Tuning a minibinder against an SMI1/KNR4 family protein from Sphingomonas

The surface covered by this binder was a patchwork of loops, strands and short stretches of helix, with aromatic and aliphatic side chains lying among polar ones. It belonged to an SMI1/KNR4 family protein from Sphingomonas, and the sequence used may represent one domain of it.

Target sequence: MGWFSGGKKRTDQTRAIFSRHVDGDFTLYPLGEGNATEAEVQALGKSLGVRFPDEFIDHVSGEFPGAIVLAAERVWPRPQPLQVAPFWQFLYGVHSFTPLTTSEDWMRMDVVGSQFQSQTGHAAVPILKRIGDANVYCADSEGHILEFDHEMNTLEPIELGFWALLEREVCELVERKNRLIAERDRTA

The binder was an 87-residue miniprotein, starting from this sequence: GKMTLRLYDPDEGKYLIIEKESLFDLVLYLKSQSPYTLERILELAYEDDPEWVEEFAEENGFDLDNLSYNQKAAVIAAYAQYQNEQQ

The predicted pose of the binder on its target:
Amino acid sequence: MGWFSGGKKRTDQTRAIFSRHVDGDFTLYPLGEGNATEAEVQALGKSLGVRFPDEFIDHVSGEFPGAIVLAAERVWPRPQPLQVAPFWQFLYGVHSFTPLTTSEDWMRMDVVGSQFQSQTGHAAVPILKRIGDANVYCADSEGHILEFDHEMNTLEPIELGFWALLEREVCELVERKNRLIAERDRTA
Amino acid sequence: GKMTLRLYDPDEGKYLIIEKESLFDLVLYLKSQSPYTLERILELAYEDDPEWVEEFAEENGFDLDNLSYNQKAAVIAAYAQYQNEQQ
């Protein structure tokens, strides 16, 4: 049973968003095997001093316990470690985080959240990240979504809910992949 | 191939051990870390073999005092490859 927010039924939109934008040029997989309940995600937030947005709770307690989407290497060869390239060419994936403690540490909300707070001094927890970008989207104690600016060590409010933010990031990832292909085709 | 990075962390009094099933998995791990964690791992790699890190940076035109986030991940991944070749 979903519960209502603002008179609308809450549902996990992860699959719908990915189905609209992600195709065979990408690999999509969950950040672990298993499930977490909404209550478990809320309790994790409380233990870290944050309130996760309802839509993010739905994301990680639904079909996917967090998710990652990567451009397939056959379509977007990874830059060589020392390759000189525009910054956007390093941004070949997007991932959220998982409430599951059986997943790898870099995926885990509890590990990453505690590290973020210790390292930055902010009462916030990462919830969405572009792979290769030092910045990260976070949730705070009031359920706000913010973007962490690592150069300034500041949190900047985002005027989007989690689903809109996730879809924006997925769309931009697809656009970056299309840009890479277009540039390759011009030089072929 | 399996990639293992072993770096002594004097602040913790123990080895930091990062083990992944491939170079691809190690790079994904590194590029999902905070910039502070990457800086720390790079610092430990430098302390482990400063001559290698300095030579690697010089050969590739990197400024060790001004590495980007992705360059830090690249130096660490290359160091892991170097360590695994020593075994």

All structures and binding outcomes here were computed, and none was measured in an experiment. Each trial placed one or more mutations in the binder and was compared with the parent sequence, meaning the best design up to that point.

1. The first trial changed Lys20 to Tyr and Lys31 to Trp. Lys20, on the binder's second strand, had formed a salt bridge with the target's Glu104, while Lys31, in the first helix, lay against target Gly132 and shared a backbone hydrogen bond with it. The pair made predicted binding weaker and was dropped. The variant had no reliable placement on the target. Tyrosine cannot replace the charge of a lysine, and an indole may have been too bulky so near the target's backbone.

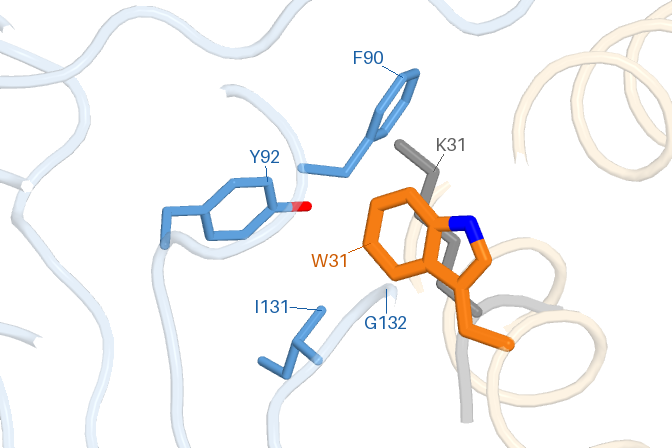
Lys31 to Trp near target Phe90, Tyr92, Ile131 and Gly132, with the old side chain in gray, the new one in orange and target residues in blue. Dashes in these pictures mark polar contacts in a single prediction; the description keeps to bonds found in a majority of the models.

2. Next came Leu28 to Tyr, Tyr29 to Leu and Phe56 to Trp. In the first helix, Leu28 had rested on the target's Ile68, Trp106 and Ile131, and Tyr29 on Trp106; Phe56, in the third helix, met target Leu82. With these introduced, the model predicted looser binding, and the parent stayed. The binding geometry became uncertain. Larger rings at 28 and 56 may have crowded their hydrophobic partners, though no single mutation could be blamed.

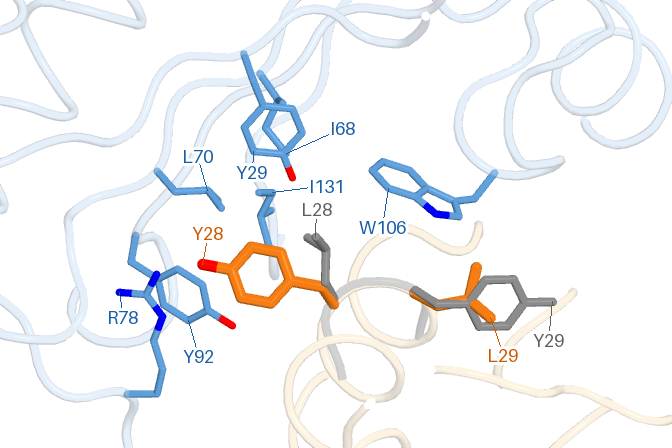
Leu28 to Tyr and Tyr29 to Leu, laid onto the parent's pose, near target Ile68, Trp106 and Ile131.

3. This trial took Asn60 to Ile and Asn70 to Leu. Asn60, in the third helix, had touched target Leu82. Asn70, in the fourth, sat against target Phe90 and Gly132 and hydrogen-bonded to the glycine's backbone. The computed verdict was detrimental, so neither was kept. No dependable complex emerged. Leucine is close to asparagine in size but lacks its amide, so a missing hydrogen bond was one plausible cause.

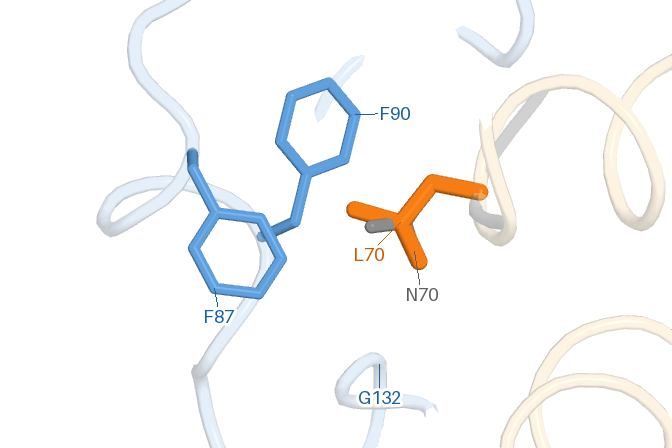
Asn70 to Leu, overlaid on the parent's pose, with target Phe87, Phe90 and Gly132.

4. Phe62 to Ile was paired with Asn70 to Tyr. Phe62 had reached target Leu82 from a binder loop, and Asn70 held its bond to the backbone of target Gly132. Per the model, binding moved downward from the parent, which was retained. Again the binder found no convincing position. As in trial 3, the amide at 70 was gone, consistent with a need for a compact polar group there.

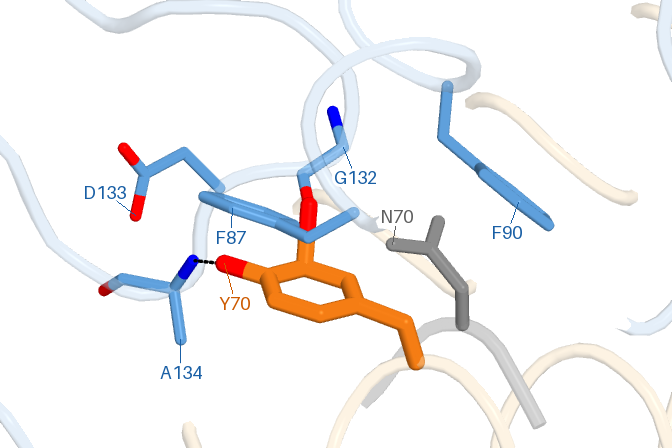
Asn70 to Tyr among target Phe87, Phe90, Gly132, Asp133 and Ala134.

5. The mutations here were Tyr36 to Ile and Tyr69 to His. Tyr36, in the second helix, had leaned on target Gln119, and Tyr69, in the fourth, covered the target loop from Gly132 to Ala134. Together they made modelled binding weaker and were discarded. The predicted pose was too doubtful to read contacts from. Both replacements were smaller than tyrosine and may have covered too little surface.

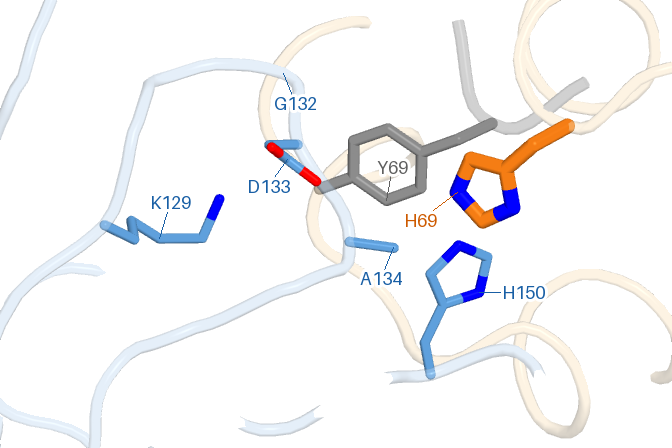
Tyr69 to His beside target Gly132, Asp133, Ala134 and His150.

6. Phe62 to Ile returned, now with Ala74 to Ile. Phe62 had contacted target Leu82, and Ala74, in the fourth helix, target Pro81. Introducing both gave looser predicted binding, leaving the parent in place. The model could not settle on an arrangement. A branched side chain may not have fitted where a methyl group met the proline, although Ile62 could also have contributed.

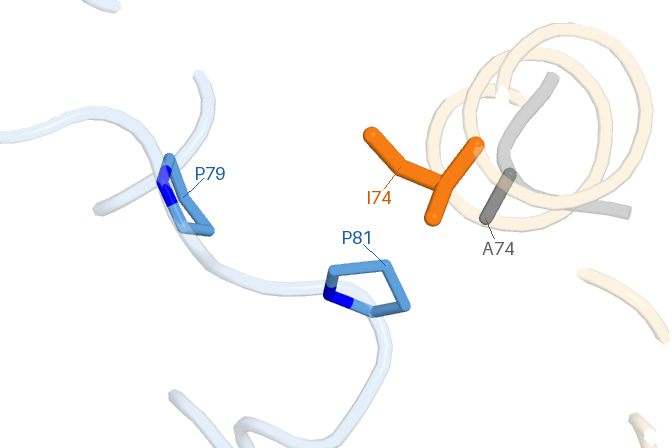
Ala74 to Ile next to target Pro79 and Pro81.

7. Phe56 to Met was tested alone, at a third-helix position that had rested on target Leu82. The predicted verdict was strongly beneficial, and this variant became the parent sequence. Met56 still touched Leu82, and contacts appeared elsewhere: binder Ala74 reached Leu82, while binder Leu23 and Ala77 met target Pro81. Replacing a rigid ring with a slimmer, flexible chain probably let the binder settle more closely around this loop.

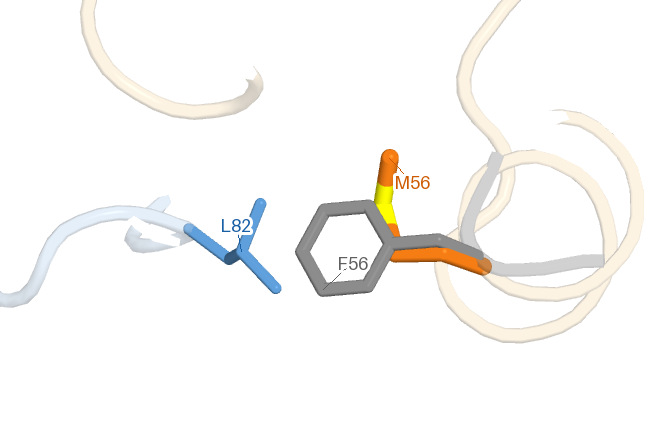
Phe56 to Met against target Leu82.

8. The next trial changed Lys20 to Ser and Thr37 to Val. Lys20 had paired with target Glu104, and Thr37, in the second helix, hydrogen-bonded to target Gln119. Per the model, binding moved sharply downward, and both were rejected. Ser20 had no lasting contact, Val37 only grazed the target's Gln115 and Gln119, and binder Tyr36 slipped off target Phe148. Valine has threonine's shape without its hydroxyl, and serine is short and uncharged, so lost polar pairing was the likely cost.

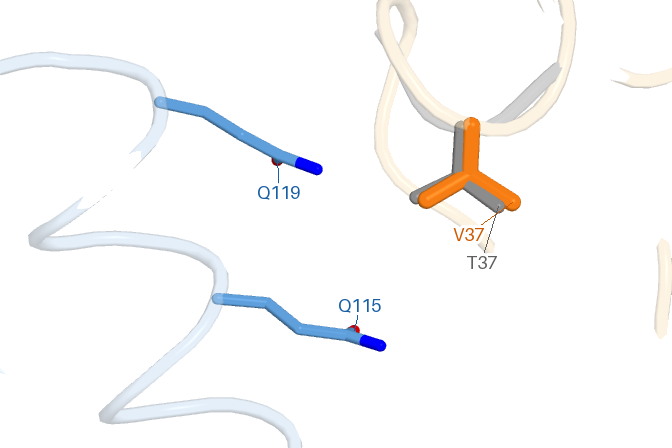
Thr37 to Val facing target Gln115 and Gln119.

9. Lys14 to Glu, Lys31 to Asp and Tyr36 to Trp went in together. Lys14, on the second strand, had no consistent partner; Lys31 lay on target Gly132, and Tyr36 by now touched target Gln119, Thr120 and Phe148. The set made predicted binding much stronger, and all three were carried forward. Glu14 also stayed clear of the target. Asp31 kept the Gly132 contacts, hydrogen-bonded to target Tyr92 and added a backbone-mediated bond with target Lys129. Trp36 extended its coverage to target Gln115 and Phe116. Nearby, binder Ser34 and Thr37 bonded to Gln115, while Ser34 let go of Gln119 and binder Ser32 of target His95. A short acceptor for the tyrosine hydroxyl and a broader ring both plausibly helped, but this trial could not divide the credit.

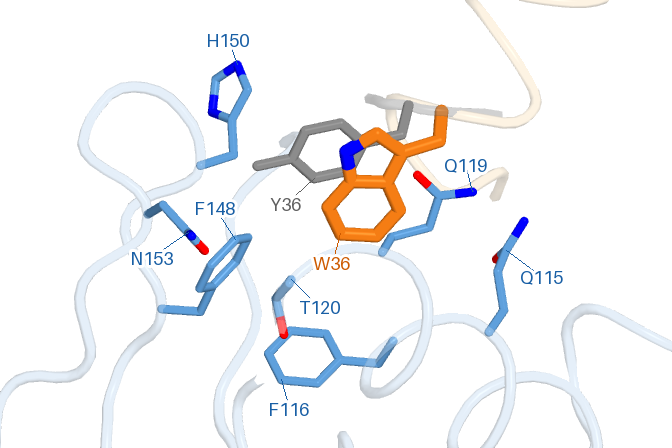
Tyr36 to Trp with target Gln115, Phe116, Gln119, Thr120 and Phe148.

10. Ser32 to Tyr was combined with Gln33 to Asp. Ser32, closing the first helix, had touched target Trp106, and Gln33, in the following loop, only brushed target Trp106 and Lys129. With both introduced, the model expected far looser binding, so the parent stood. No trustworthy pose remained. A tyrosine may have overfilled the space occupied by serine, and Asp33 may have been unwelcome near the target's acidic Glu104.

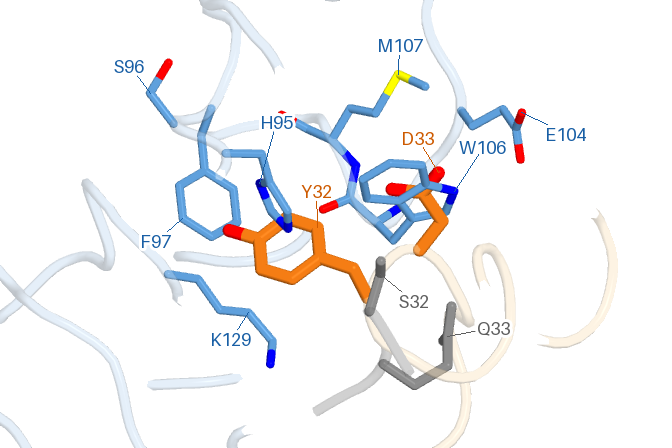
Ser32 to Tyr and Gln33 to Asp, superimposed on the parent's pose, near target His95, Glu104, Trp106 and Lys129.

11. Asp31 to Glu was the sole mutation. The aspartate had nestled against target Tyr92 and Gly132, with hydrogen bonds involving both and Lys129. The computed verdict was strongly detrimental, and Asp31 stayed. Glu31 still bonded to Tyr92 and the Gly132 backbone, but lost its close packing on them and the link to Lys129. Other contacts shuffled, with binder Trp36 leaving target Phe116. Since the charge was unchanged, the extra methylene probably spoiled the fit.

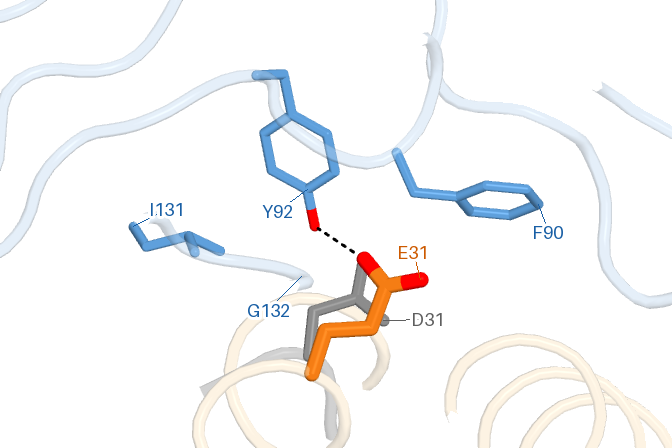
Asp31 to Glu near target Phe90, Tyr92, Ile131 and Gly132.

12. This trial changed Leu28 to Lys, where the leucine had been lying on target Leu70 and Ile131. Per the model, binding moved downward, and the mutation was dropped. Lys28 kept Leu70 and found a hydrogen bond to the target's own Tyr29, but gave up Ile131. That bond apparently did not repay the cost of putting a charge into a hydrophobic patch.

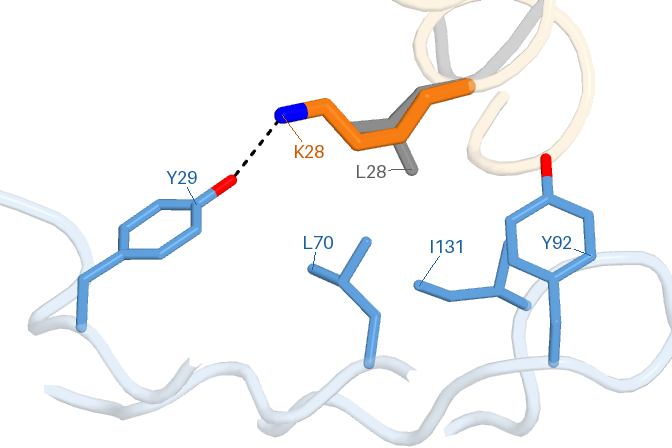
Leu28 to Lys among target Tyr29, Leu70, Tyr92 and Ile131.

13. Next were Gln33 to Tyr, Pro35 to Phe and Ala78 to Ile. Gln33 had skimmed target Trp106 and Lys129; Pro35, starting the second helix, touched target Ala134 and His150; and Ala78, in the fourth helix, met target Leu82. The trio made predicted binding much weaker and was set aside. Tyr33 lay on target Asp105 and Trp106, Phe35 kept the proline's partners, and Ile78 added target Pro81. However, binder Leu23 and Ala77 lost Pro81, and Met56 lost Leu82. The added bulk may have undone the close fit gained in trial 7.

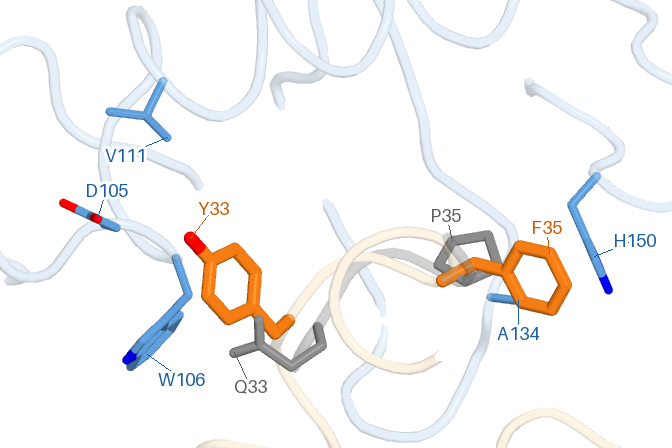
Gln33 to Tyr and Pro35 to Phe with target Asp105, Trp106, Ala134 and His150.

14. Ser32 to Asp, Met56 to Ile and Phe62 to Asn were tried as a group. Ser32 had contacted target Trp106, and the other two target Leu82. With these introduced, modelled binding held about steady, and the parent was kept. Asp32 hydrogen-bonded to target His95 and formed a salt bridge with target Lys129, while binder Asp31 lost its Lys129 bond and its packing on target Gly132. Ile56 stayed on Leu82, but Asn62 disengaged. Gains and losses may simply have cancelled.

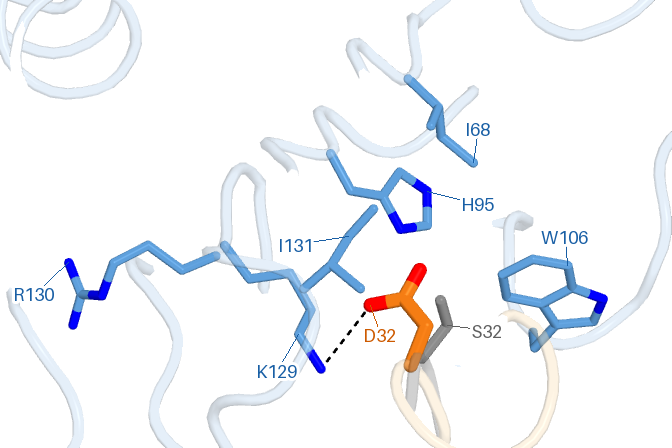
Ser32 to Asp near target His95, Trp106 and Lys129.

15. Gln33 to Phe came with Trp36 to Tyr. Gln33 had made only glancing contact, whereas Trp36 spread over target Gln115, Phe116, Gln119, Thr120 and Phe148. The predicted verdict was heavily detrimental, and neither was adopted. The binder no longer had a well-defined position. Tyrosine at 36 had supported a pose in earlier parents, which cast some suspicion on Phe33, though the smaller ring at 36 may also have mattered.

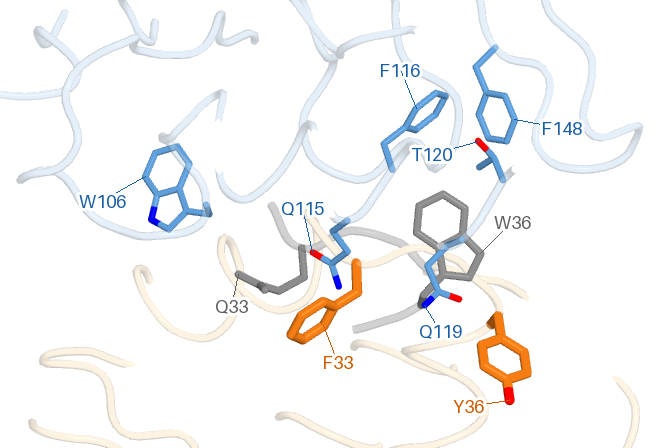
Trp36 to Tyr and Gln33 to Phe with target Trp106, Gln115, Phe116, Gln119 and Phe148.

16. This trial took Ser32 to Asn and Phe62 to Val, from contacts with target Trp106 and Leu82 respectively. Per the model, binding moved upward, and the variant became the parent sequence. Asn32 hydrogen-bonded to target His95 and fitted against Trp106 and target Ile131, while Val62 hardly reached Leu82. Binder Leu28 regained Trp106, and binder Ser34 and Thr37 bonded to target Gln119 again, although the Asp31 link to target Lys129 and the Trp36 contact with target Phe116 went. A small amide seemed well suited to this partly polar site, but Val62 was not tested separately.

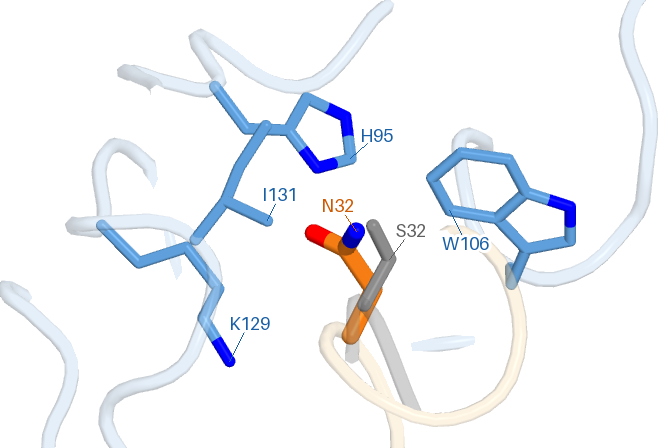
Ser32 to Asn among target His95, Trp106, Lys129 and Ile131.

17. Tyr29 to Phe removed the hydroxyl from a binder ring that had rested on target Trp106. It made essentially no difference to predicted binding, so the parent was unchanged. Phe29 made the same contact, suggesting that the ring did the work.

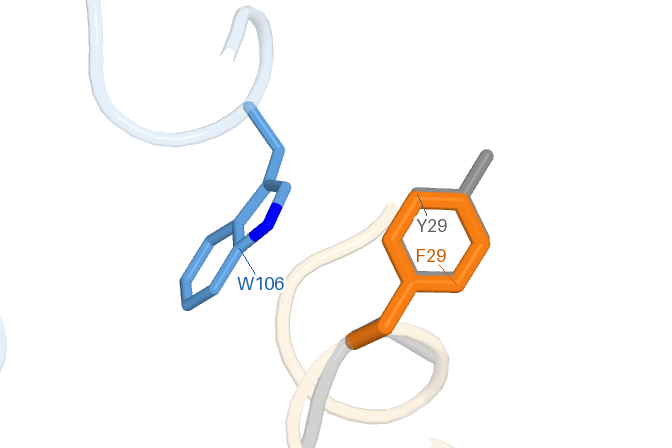
Tyr29 to Phe against target Trp106.

18. Met3 to Tyr, Tyr29 to Phe and Asp31 to Gln were combined. Met3, on the first strand, had no regular target contact; Tyr29 touched target Trp106, and Asp31 engaged target Tyr92 and Gly132. Introducing them gave looser predicted binding, and the parent remained. Tyr3 stayed off the interface, Phe29 held Trp106, and Gln31 kept the aspartate's contacts and restored the bond with target Lys129, so contacts alone did not explain the decline. With Phe29 neutral by itself, the longer, uncharged Gln31 was a reasonable suspect, though an effect of Tyr3 could not be excluded.

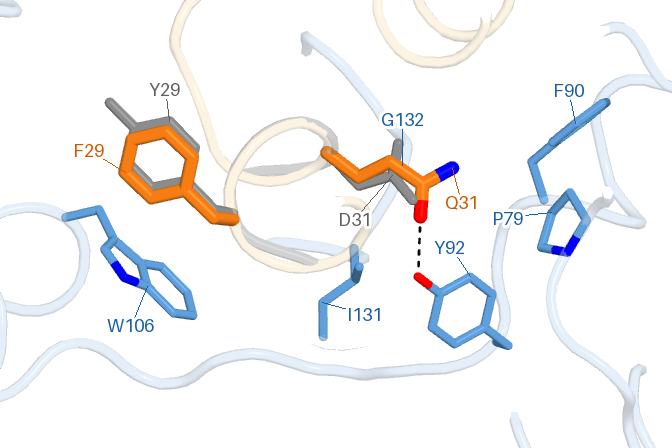
Asp31 to Gln and Tyr29 to Phe near target Tyr92, Trp106, Ile131 and Gly132.

The best design overall came from trial 16. It was predicted to bind far better than the starting design, with a confidently modelled interface, and carried Lys14 to Glu, Lys31 to Asp, Ser32 to Asn, Tyr36 to Trp, Phe56 to Met and Phe62 to Val.

Final sequence: GKMTLRLYDPDEGEYLIIEKESLFDLVLYLDNQSPWTLERILELAYEDDPEWVEEMAEENGVDLDNLSYNQKAAVIAAYAQYQNEQQ

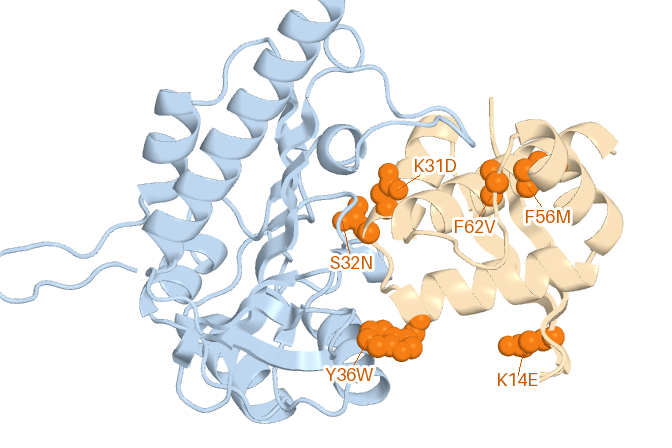
The whole final complex, with the target in pale blue, the binder in pale orange and side chains that differ from the start as orange spheres.

At the heart of the interface, the predictions favored a first helix presenting a hydrophobic Leu28 to target Leu70, Trp106 and Ile131, and an aromatic ring at 29, either tyrosine or phenylalanine, to Trp106. Beside these they favored short polar side chains: aspartate at 31 for target Tyr92 and Gly132, and asparagine at 32 for target His95. On the second helix, the preferred design laid Trp36 across target Gln119, Thr120 and Phe148, with the hydroxyl of Thr37 available to the target's glutamines. Around target Pro81 and Leu82, the predictions favored methionine over phenylalanine at 56, alongside small alanines at 74 and 78. Binder Lys20, Tyr69 and Asn70 looked worth keeping for target Glu104 and the loop around Gly132, although each was only changed in company.

The clearest things to avoid were lengthening Asp31 to glutamate and placing lysine at 28. Bulky residues at 32, 74 or 78 and replacements of Gln33 also accompanied weaker predicted binding, but always together with other mutations.